Edits to a nanobody against a lysozyme inhibitor LprI family protein

The target is a lysozyme inhibitor LprI family protein from Rosenbergiella collisarenosi, possibly one domain of it: MSHTDGYLGYLSCTEKVYQHSEHLLSVSLIDYRNKIEALGDRETVKFFNQNQQDWLNYRDSTCRYLSSSAIKGSDAYTHLYQLCILTENYNRIDFLNRPIPIS
The binder is a nanobody, and its starting sequence, the first baseline, is: QVQLQESGGGLVQAGGSLRLSCAASGSISSLKIMGWYRQAPGKQRELVAVIRGEGTTYADSVKGRFTISRDNAKNTVYLQMDSLRPEDTAVYYCNALKDISSLDPYWGQGTQVTVSS

Predicted structure:
Amino acid sequence: MSHTDGYLGYLSCTEKVYQHSEHLLSVSLIDYRNKIEALGDRETVKFFNQNQQDWLNYRDSTCRYLSSSAIKGSDAYTHLYQLCILTENYNRIDFLNRPIPIS
Amino acid sequence: QVQLQESGGGLVQAGGSLRLSCAASGSISSLKIMGWYRQAPGKQRELVAVIRGEGTTYADSVKGRFTISRDNAKNTVYLQMDSLRPEDTAVYYCNALKDISSLDPYWGQGTQVTVSS
């Protein structure tokens, strides 16, 4: 009995997309930092660092809130959390791939 | 305090191969993101390859010729460079970031790669 392979496959697909979004975010972040540092303005780097920290806090708190309908530690919680995180990651990737606004 | 030390650069003829290494030392708890950049004379420093976990990304100009890999036990990242071309001539820099919450990346001192025709 039980044909849960589809549901388990769905969870696995979400995990793969989540991990891919984390990788792309990492690449976008490192490259954006390289471009910001090339400007040679220490205050601009400081402001970006603060922006990155604030965004990360926003992402994590938002996704905890939106996943709160599920029991923490459950498969449903993990699925909702990962969907939220990957969505926010792609929004941030889009931001980080825009031209640097001050040069 | 993380220190990155590149090695393996040198002079090679076009079509040849080199393998670069970047060993991490110091307060190296967990470096999640590592990569290679290069800078040719008169050009901006450009991304070559990045590795995070099993994910890799390559610049279009090196896809199919360069391979990034990592030995987590040694905290060492490698760049295998095959089918080298004169336009690959540059100083190659290793960099690292603990994770996306880290404020500043670490950079190595660089290693020269020169490809003669």
Every structure here is computed, and each verdict on binding is a score drawn from those models, not a measurement. Residues are numbered sequentially along each chain.

1. The mutant R52->N/L103->I performs about level with the baseline in silico, so the baseline stays. In CDR2, R52 packs on target E22 and H23 and forms a salt bridge with E22. N52 gives up that charge pairing but hydrogen-bonds to target H23 and S26, which may offset the loss. In CDR3, I103 keeps L103's backbone hydrogen bond to target R33 and packs on L29, F48, N49 and Q52, where L103 packs on N49 and Q53.

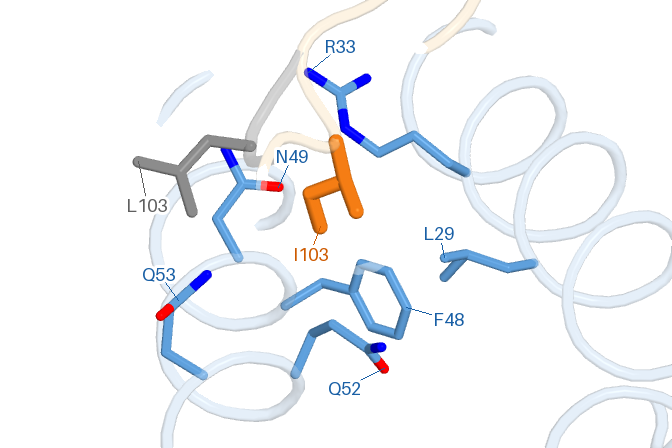
The edit L103->I, with the old side chain in gray, the new one in orange and target residues including R33, N49, Q52 and Q53 in blue. Here and below, any dashes link polar atoms that lie close in one sampled model; the text goes by what most predictions agree on, which may be fewer bonds.

2. The next mutant combines R52->F in CDR2 with S101->R/S102->Y/L103->D in CDR3. Its predicted binding is far weaker, and the baseline stays. The model settles on no reliable placement, so there are no new contacts to read. The edits replace R52's salt bridge to target E22 and L103's packing on target N49 and Q53; S101 only grazes the target and S102 has no lasting contact. Aspartate's charge is probably a poor substitute for a nonpolar leucine, but the four edits cannot be separated.

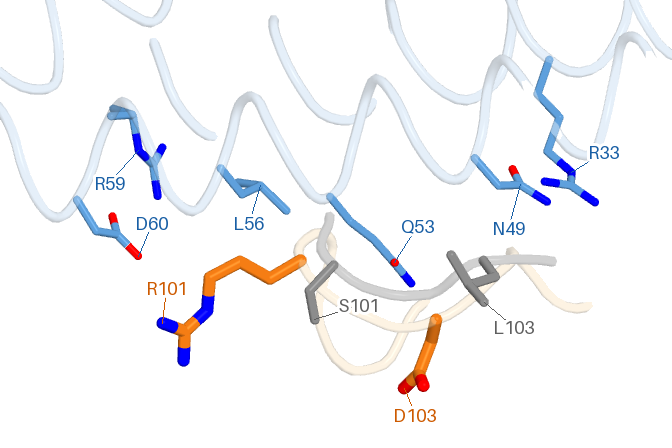
The edits S101->R and L103->D, shown with target residues R33, N49, Q53, L56, R59 and D60.

3. I33->T/L103->V outperforms the baseline in silico and becomes the new baseline. I33, in CDR1, packs on target S26 and I30; T33 keeps both contacts and adds a hydrogen bond to S26. V103 retains the backbone hydrogen bond to target R33 and packs on N49 and Q52. Nearby, D104 gains a hydrogen bond to target N49 and P105 packs on I30 and R33, while I100 loses its packing on L29. Threonine's added polarity plausibly suits S26, though the gain belongs to the pair of edits.

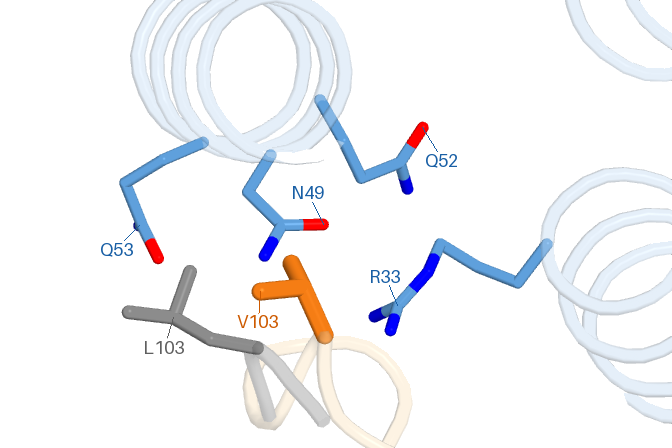
The edit L103->V beside target residues R33, N49, Q52 and Q53.

4. P105->S, a single edit in CDR3, makes predicted affinity fall sharply; the baseline stays. P105 packs on target I30 and R33. S105 swaps that packing for a hydrogen bond to R33, and neighboring D104 loses both its salt bridge to R33 and its hydrogen bond to N49. The likely reason is that a small polar side chain cannot replace the nonpolar cover that proline gives I30.

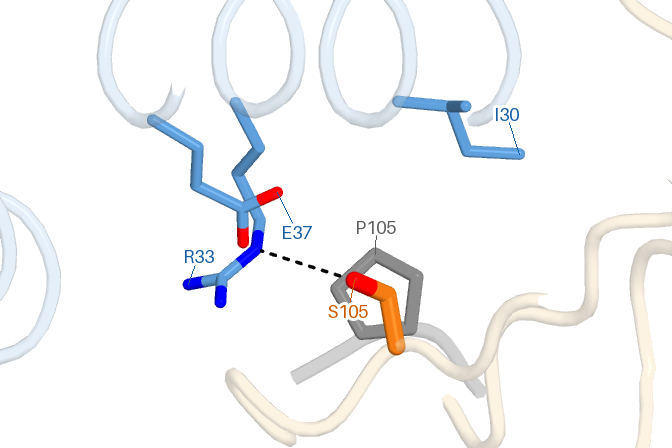
The edit P105->S, drawn with target residues I30, R33 and E37.

5. K32->N, in CDR1, leaves predicted binding essentially unchanged, and the baseline stays. Neither K32 nor N32 makes a lasting contact with the target. That probably explains the flat result: removing a positive charge here disturbs no modelled partner.

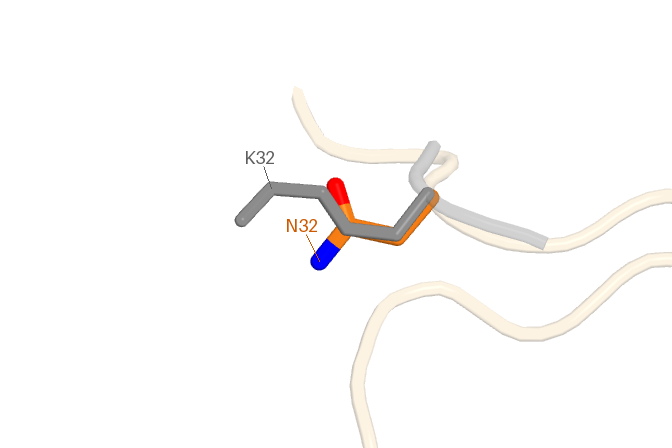
The edit K32->N, with no target residue close enough to be drawn.

6. With V103->T/P105->G, both in CDR3, the mutant underperforms the baseline in silico, which therefore stays. T103 still packs on target N49 but loses V103's packing on Q52 and its backbone hydrogen bond to R33. G105, with no side chain to offer, merely brushes R33, and D104 loses its salt bridge to R33 and its hydrogen bond to N49. New backbone hydrogen bonds from I100 to target Q52 and from S102 to target R33 do not make up the difference. Lost nonpolar surface is a reasonable suspect, but the edits are not tested apart.

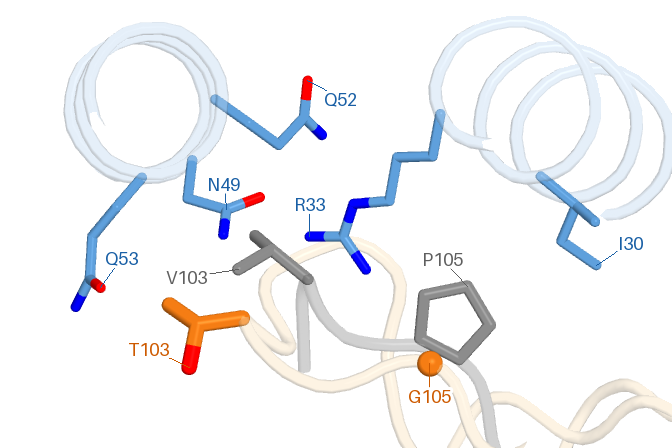
The edits V103->T and P105->G near target residues I30, R33, N49, Q52 and Q53.

7. V103->L alone neither raises nor lowers predicted affinity noticeably, and the baseline stays. L103 holds the backbone hydrogen bond to target R33 and the packing on N49, though V103's contact with Q52 is gone. Both side chains are nonpolar and similar in size, which probably accounts for the tie.

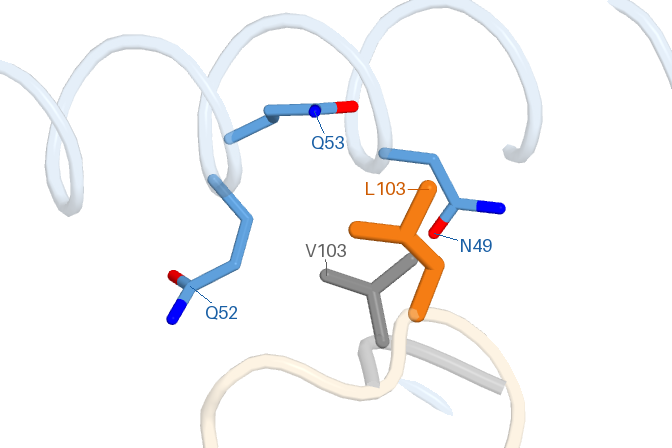
The edit V103->L with target residues N49, Q52 and Q53.

8. The mutant T33->I/G55->Y/V103->L/P105->L matches the baseline in predicted binding, so nothing is carried forward. I33 loses the hydrogen bond to target S26 but still packs on S26 and I30. In CDR2, G55 hardly reaches target H23, whereas Y55 packs on Q19 and H23. L103 keeps all of V103's contacts, and L105 packs on target R33, N34 and E37 rather than I30 and R33. Around them, Y37 and N95 gain hydrogen bonds to target N34 and L97 packs on L29, while Y37 loses contacts with I30 and the backbone of D31, and R45 loses its backbone hydrogen bond to N34. Gains and losses seem to cancel.

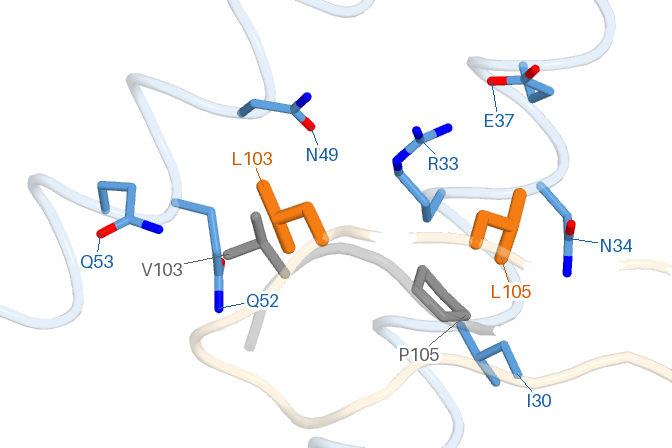
The edits V103->L and P105->L among target residues I30, R33, N34, E37, N49, Q52 and Q53.

9. Predicted binding is far weaker with T57->R, a lone CDR2 edit, and the baseline stays. T57 hydrogen-bonds to target H23 and packs on V27. With R57 the model finds no dependable pose. Arginine is much larger than threonine and carries a positive charge, so it probably fits poorly where a compact side chain sits against V27.

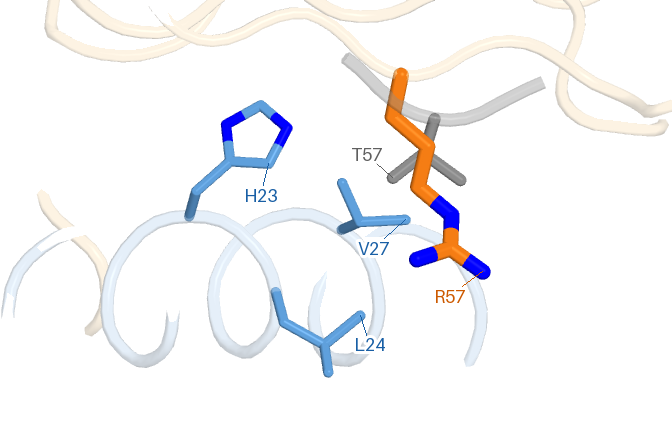
The edit T57->R, shown with target residues H23, L24 and V27.

10. T33->F also underperforms in silico by a wide margin, leaving the baseline in place. T33 hydrogen-bonds to target S26 and packs on S26 and I30; the model cannot place F33 against the target with any confidence. Size is the likelier problem: isoleucine also lacks the hydrogen bond, yet mutants and baselines carrying it hold up, while phenylalanine is bulkier.

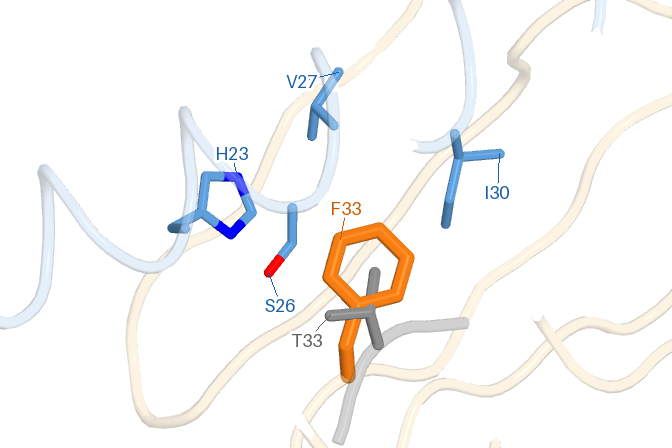
The edit T33->F by target residues H23, S26, V27 and I30.

11. T33->H/T56->Y/S101->L/D104->E touches all three CDRs, and its predicted affinity falls far below that of the baseline, which stays. No trustworthy pose emerges. What is put at risk is clear: T33's hydrogen bond to target S26, and D104's salt bridge to R33 and hydrogen bond to N49. T56 and S101 make only marginal contact, with H23 and with Q53 and L56. Glutamate keeps aspartate's charge but is longer; whether that matters cannot be told from four edits at once.

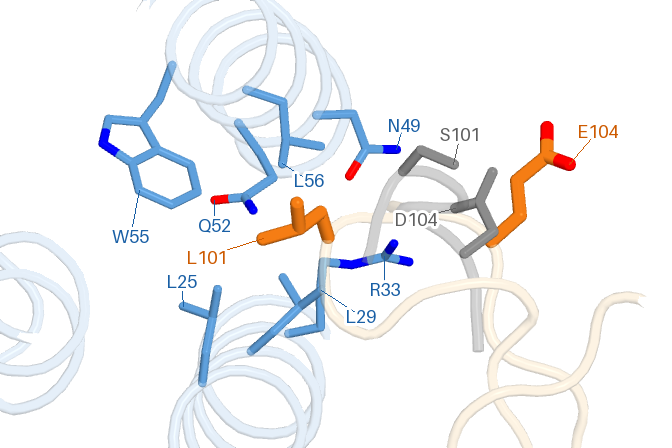
The edits S101->L and D104->E, laid onto the earlier design's pose, with target residues including R33, N49, Q52 and L56.

12. V50->W/R52->Y/G55->M in CDR2, joined with V103->Q in CDR3, gives a mutant that underperforms badly in silico; the baseline stays. V50 packs on target V27, R52 pairs with E22, and V103 packs on N49 and Q52 while its backbone bonds to R33. The mutant yields no pose firm enough to show what replaces these. Tryptophan is far larger than valine and may crowd V27, but no single edit can be blamed.

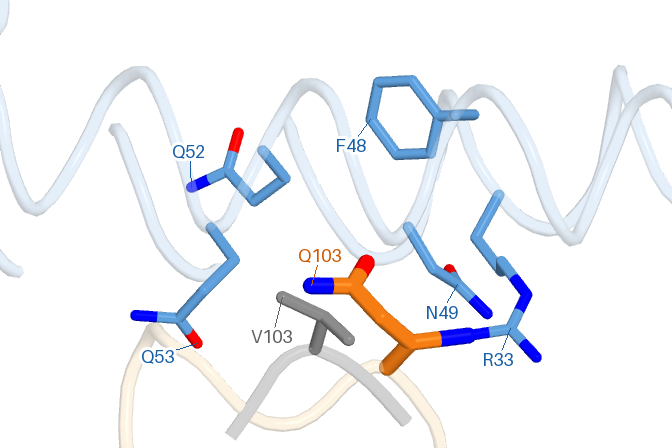
The edit V103->Q against target residues R33, F48, N49, Q52 and Q53.

13. Another group, R52->Y/G55->T/T57->Q in CDR2 plus L97->I in CDR3, has far weaker predicted binding, so the baseline stays. The edits remove R52's charge, which pairs with target E22, and alter T57, which bonds to H23 and packs on V27, as well as L97, which packs on I30. The model offers no settled interface for comparison. Losing the charge pairing may contribute, though the grouping hides each edit's share.

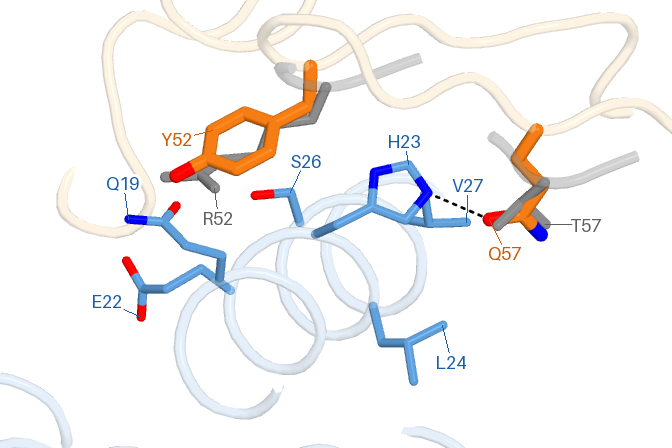
The edits R52->Y and T57->Q, with target residues Q19, E22, H23, L24, S26 and V27.

14. G55->F, alone in CDR2, outperforms the baseline in silico and becomes the new baseline. G55 scarcely meets target H23, but F55 packs on Q19, H20 and H23. A large aromatic side chain presumably covers helix surface that glycine leaves bare. Because this is a single edit, the predicted gain can be credited to it.

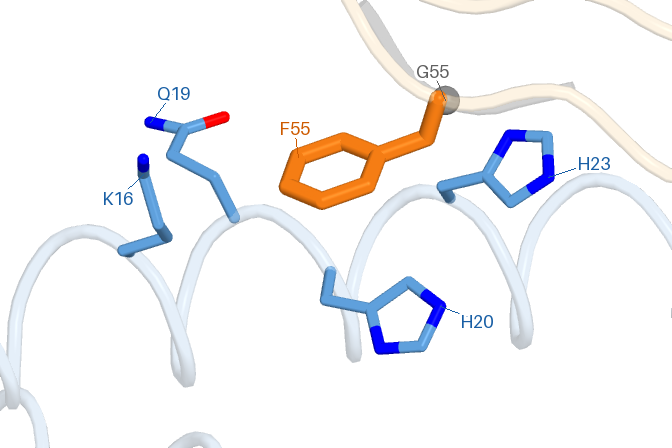
The edit G55->F beside target residues K16, Q19, H20 and H23.

15. For I51->L/R52->M, both in CDR2, predicted affinity falls, and the baseline stays. L51 touches target H23 as lightly as I51 does. M52 still packs on target E22 and H23 but loses R52's hydrogen bond to Q19 and salt bridge to E22. V50 gains packing on H23, while T33 loses I30 and Y37 loses both N34 and its hydrogen bond to the backbone of D31. Methionine's lack of charge and polarity is the probable weakness, with I51->L not ruled out.

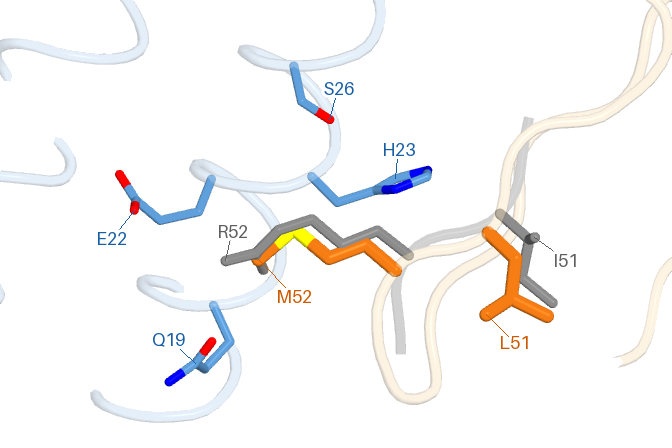
The edits R52->M and I51->L near target residues Q19, E22, H23 and S26.

16. I51->L returns with L97->K from CDR3, and this mutant's predicted binding is far weaker; the baseline stays. L97 packs on target S26 and I30, while I51 contributes little. No credible pose is found for the mutant. A charged lysine is probably ill suited to the nonpolar contact with I30, although the paired edit prevents a firm assignment.

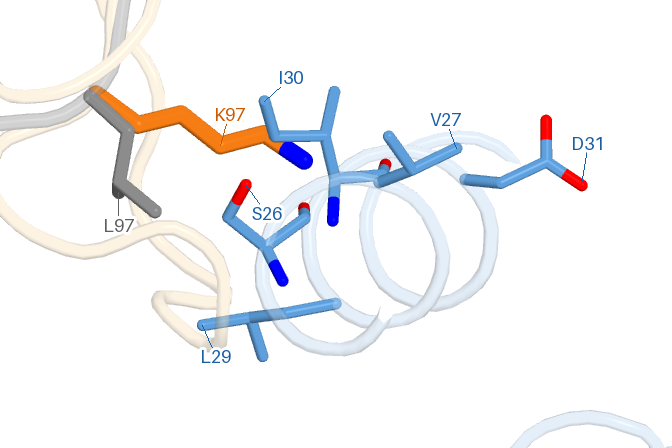
The edit L97->K, laid onto the earlier design's pose, with target residues S26, V27, L29, I30 and D31.

17. Four neighboring CDR2 edits, V50->S/I51->F/R52->Y/E54->K, leave the mutant far behind the baseline in silico, and the baseline stays. In the baseline, V50 packs on target V27, R52 bonds to Q19 and pairs with E22, and E54 forms a salt bridge with K16. The mutant has no convincing pose. E54->K would set a positive charge near target K16, where repulsion is expected, but its separate effect is unknown.

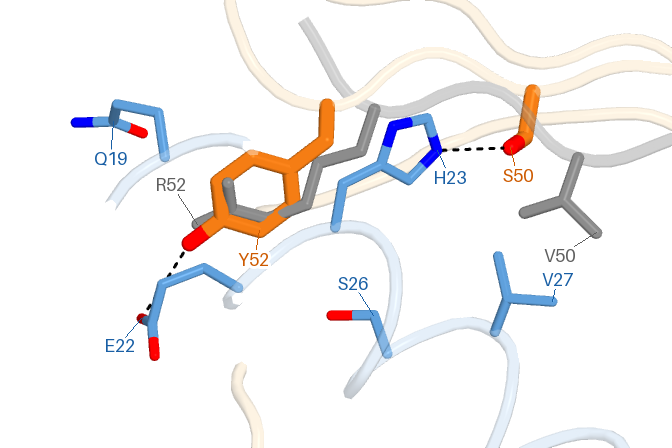
The edits R52->Y and V50->S with target residues Q19, E22, H23, S26 and V27.

18. T57->N/S101->A, spanning CDR2 and CDR3, sends predicted affinity down sharply, so the baseline stays. Yet N57 keeps T57's hydrogen bond to target H23 and its packing on V27, and A101 gains a backbone hydrogen bond to Q53, where S101 makes only slight contact. These contacts do not explain the drop.

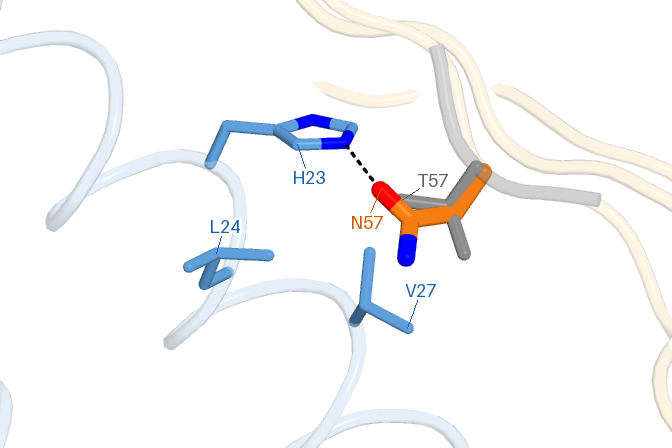
The edit T57->N by target residues H23, L24 and V27.

19. K32->N/K98->P/V103->L/P105->L outperforms the baseline in silico and becomes the new baseline. N32 and P98, like the lysines they replace, have no lasting target contact. L103 keeps the backbone hydrogen bond to target R33 and packs on N49 and Q53 instead of N49 and Q52. L105 preserves the packing on I30 and R33, as a nonpolar replacement plausibly should, but D104 loses its salt bridge to R33. The contacts do not show where the gain comes from, and the edits are not separated.

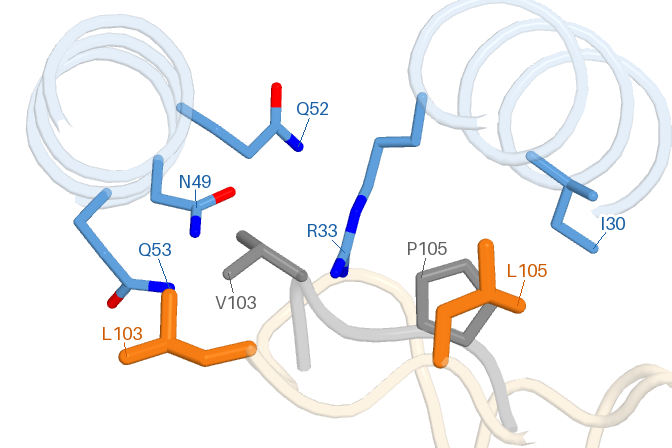
The edits V103->L and P105->L among target residues I30, R33, N49, Q52 and Q53.

This last mutant is the best design overall, with predicted binding far stronger than that of the start. It differs from the start by K32->N, I33->T, G55->F, K98->P and P105->L; position 103 is leucine again. Its sequence is: QVQLQESGGGLVQAGGSLRLSCAASGSISSLNTMGWYRQAPGKQRELVAVIRGEFTTYADSVKGRFTISRDNAKNTVYLQMDSLRPEDTAVYYCNALPDISSLDLYWGQGTQVTVSS

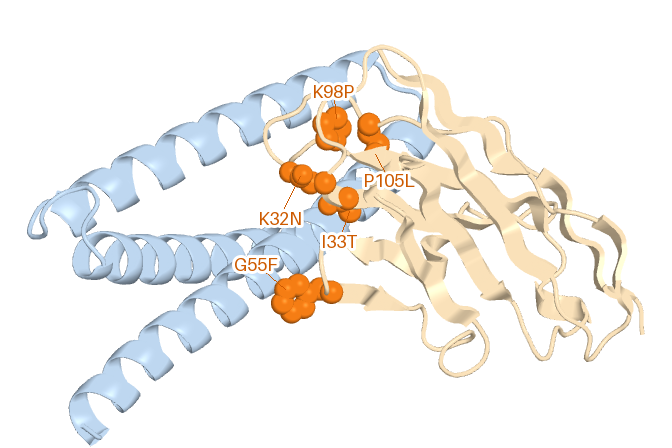
The whole final complex, with the target in pale blue, the binder in pale orange and the side chains that differ from the start as orange spheres.

The predictions favor a binder that lays mostly nonpolar side chains along the target's helices and places polar groups where they find partners. At position 55, a large aromatic is favored over target Q19, H20 and H23; phenylalanine has the clearest support, as a lone edit. At 33, a modest side chain resting on S26 and I30 works: threonine or isoleucine is tolerated, and phenylalanine is not. At 105, nonpolar cover of I30 and R33 appears to matter. Proline and leucine both serve, serine alone is strongly disfavored, and glycine appears only in a weaker pair.

Position 103 accepts leucine, isoleucine or valine beside N49, with its backbone bonded to R33. Threonine, aspartate and glutamine occur only in mutants that fall behind, always with other edits. Position 57 is best left as threonine against H23 and V27: arginine fails by itself, while asparagine and glutamine fail in company. At 52, arginine suits the polar surface around Q19, E22 and H23. Asparagine is tolerated alongside L103->I, but methionine, phenylalanine and tyrosine appear only in losing groups.

Less certain are V50 on V27, L97 on I30 and E54 opposite K16, since their replacements were never tried alone. Keeping the first two nonpolar and the third negative is the cautious reading. The D104 salt bridge to R33 is absent from the best design, so it seems dispensable there. Above all, the predictions advise against bulk at 33, a large charged side chain at 57 and the loss of nonpolar cover at 105.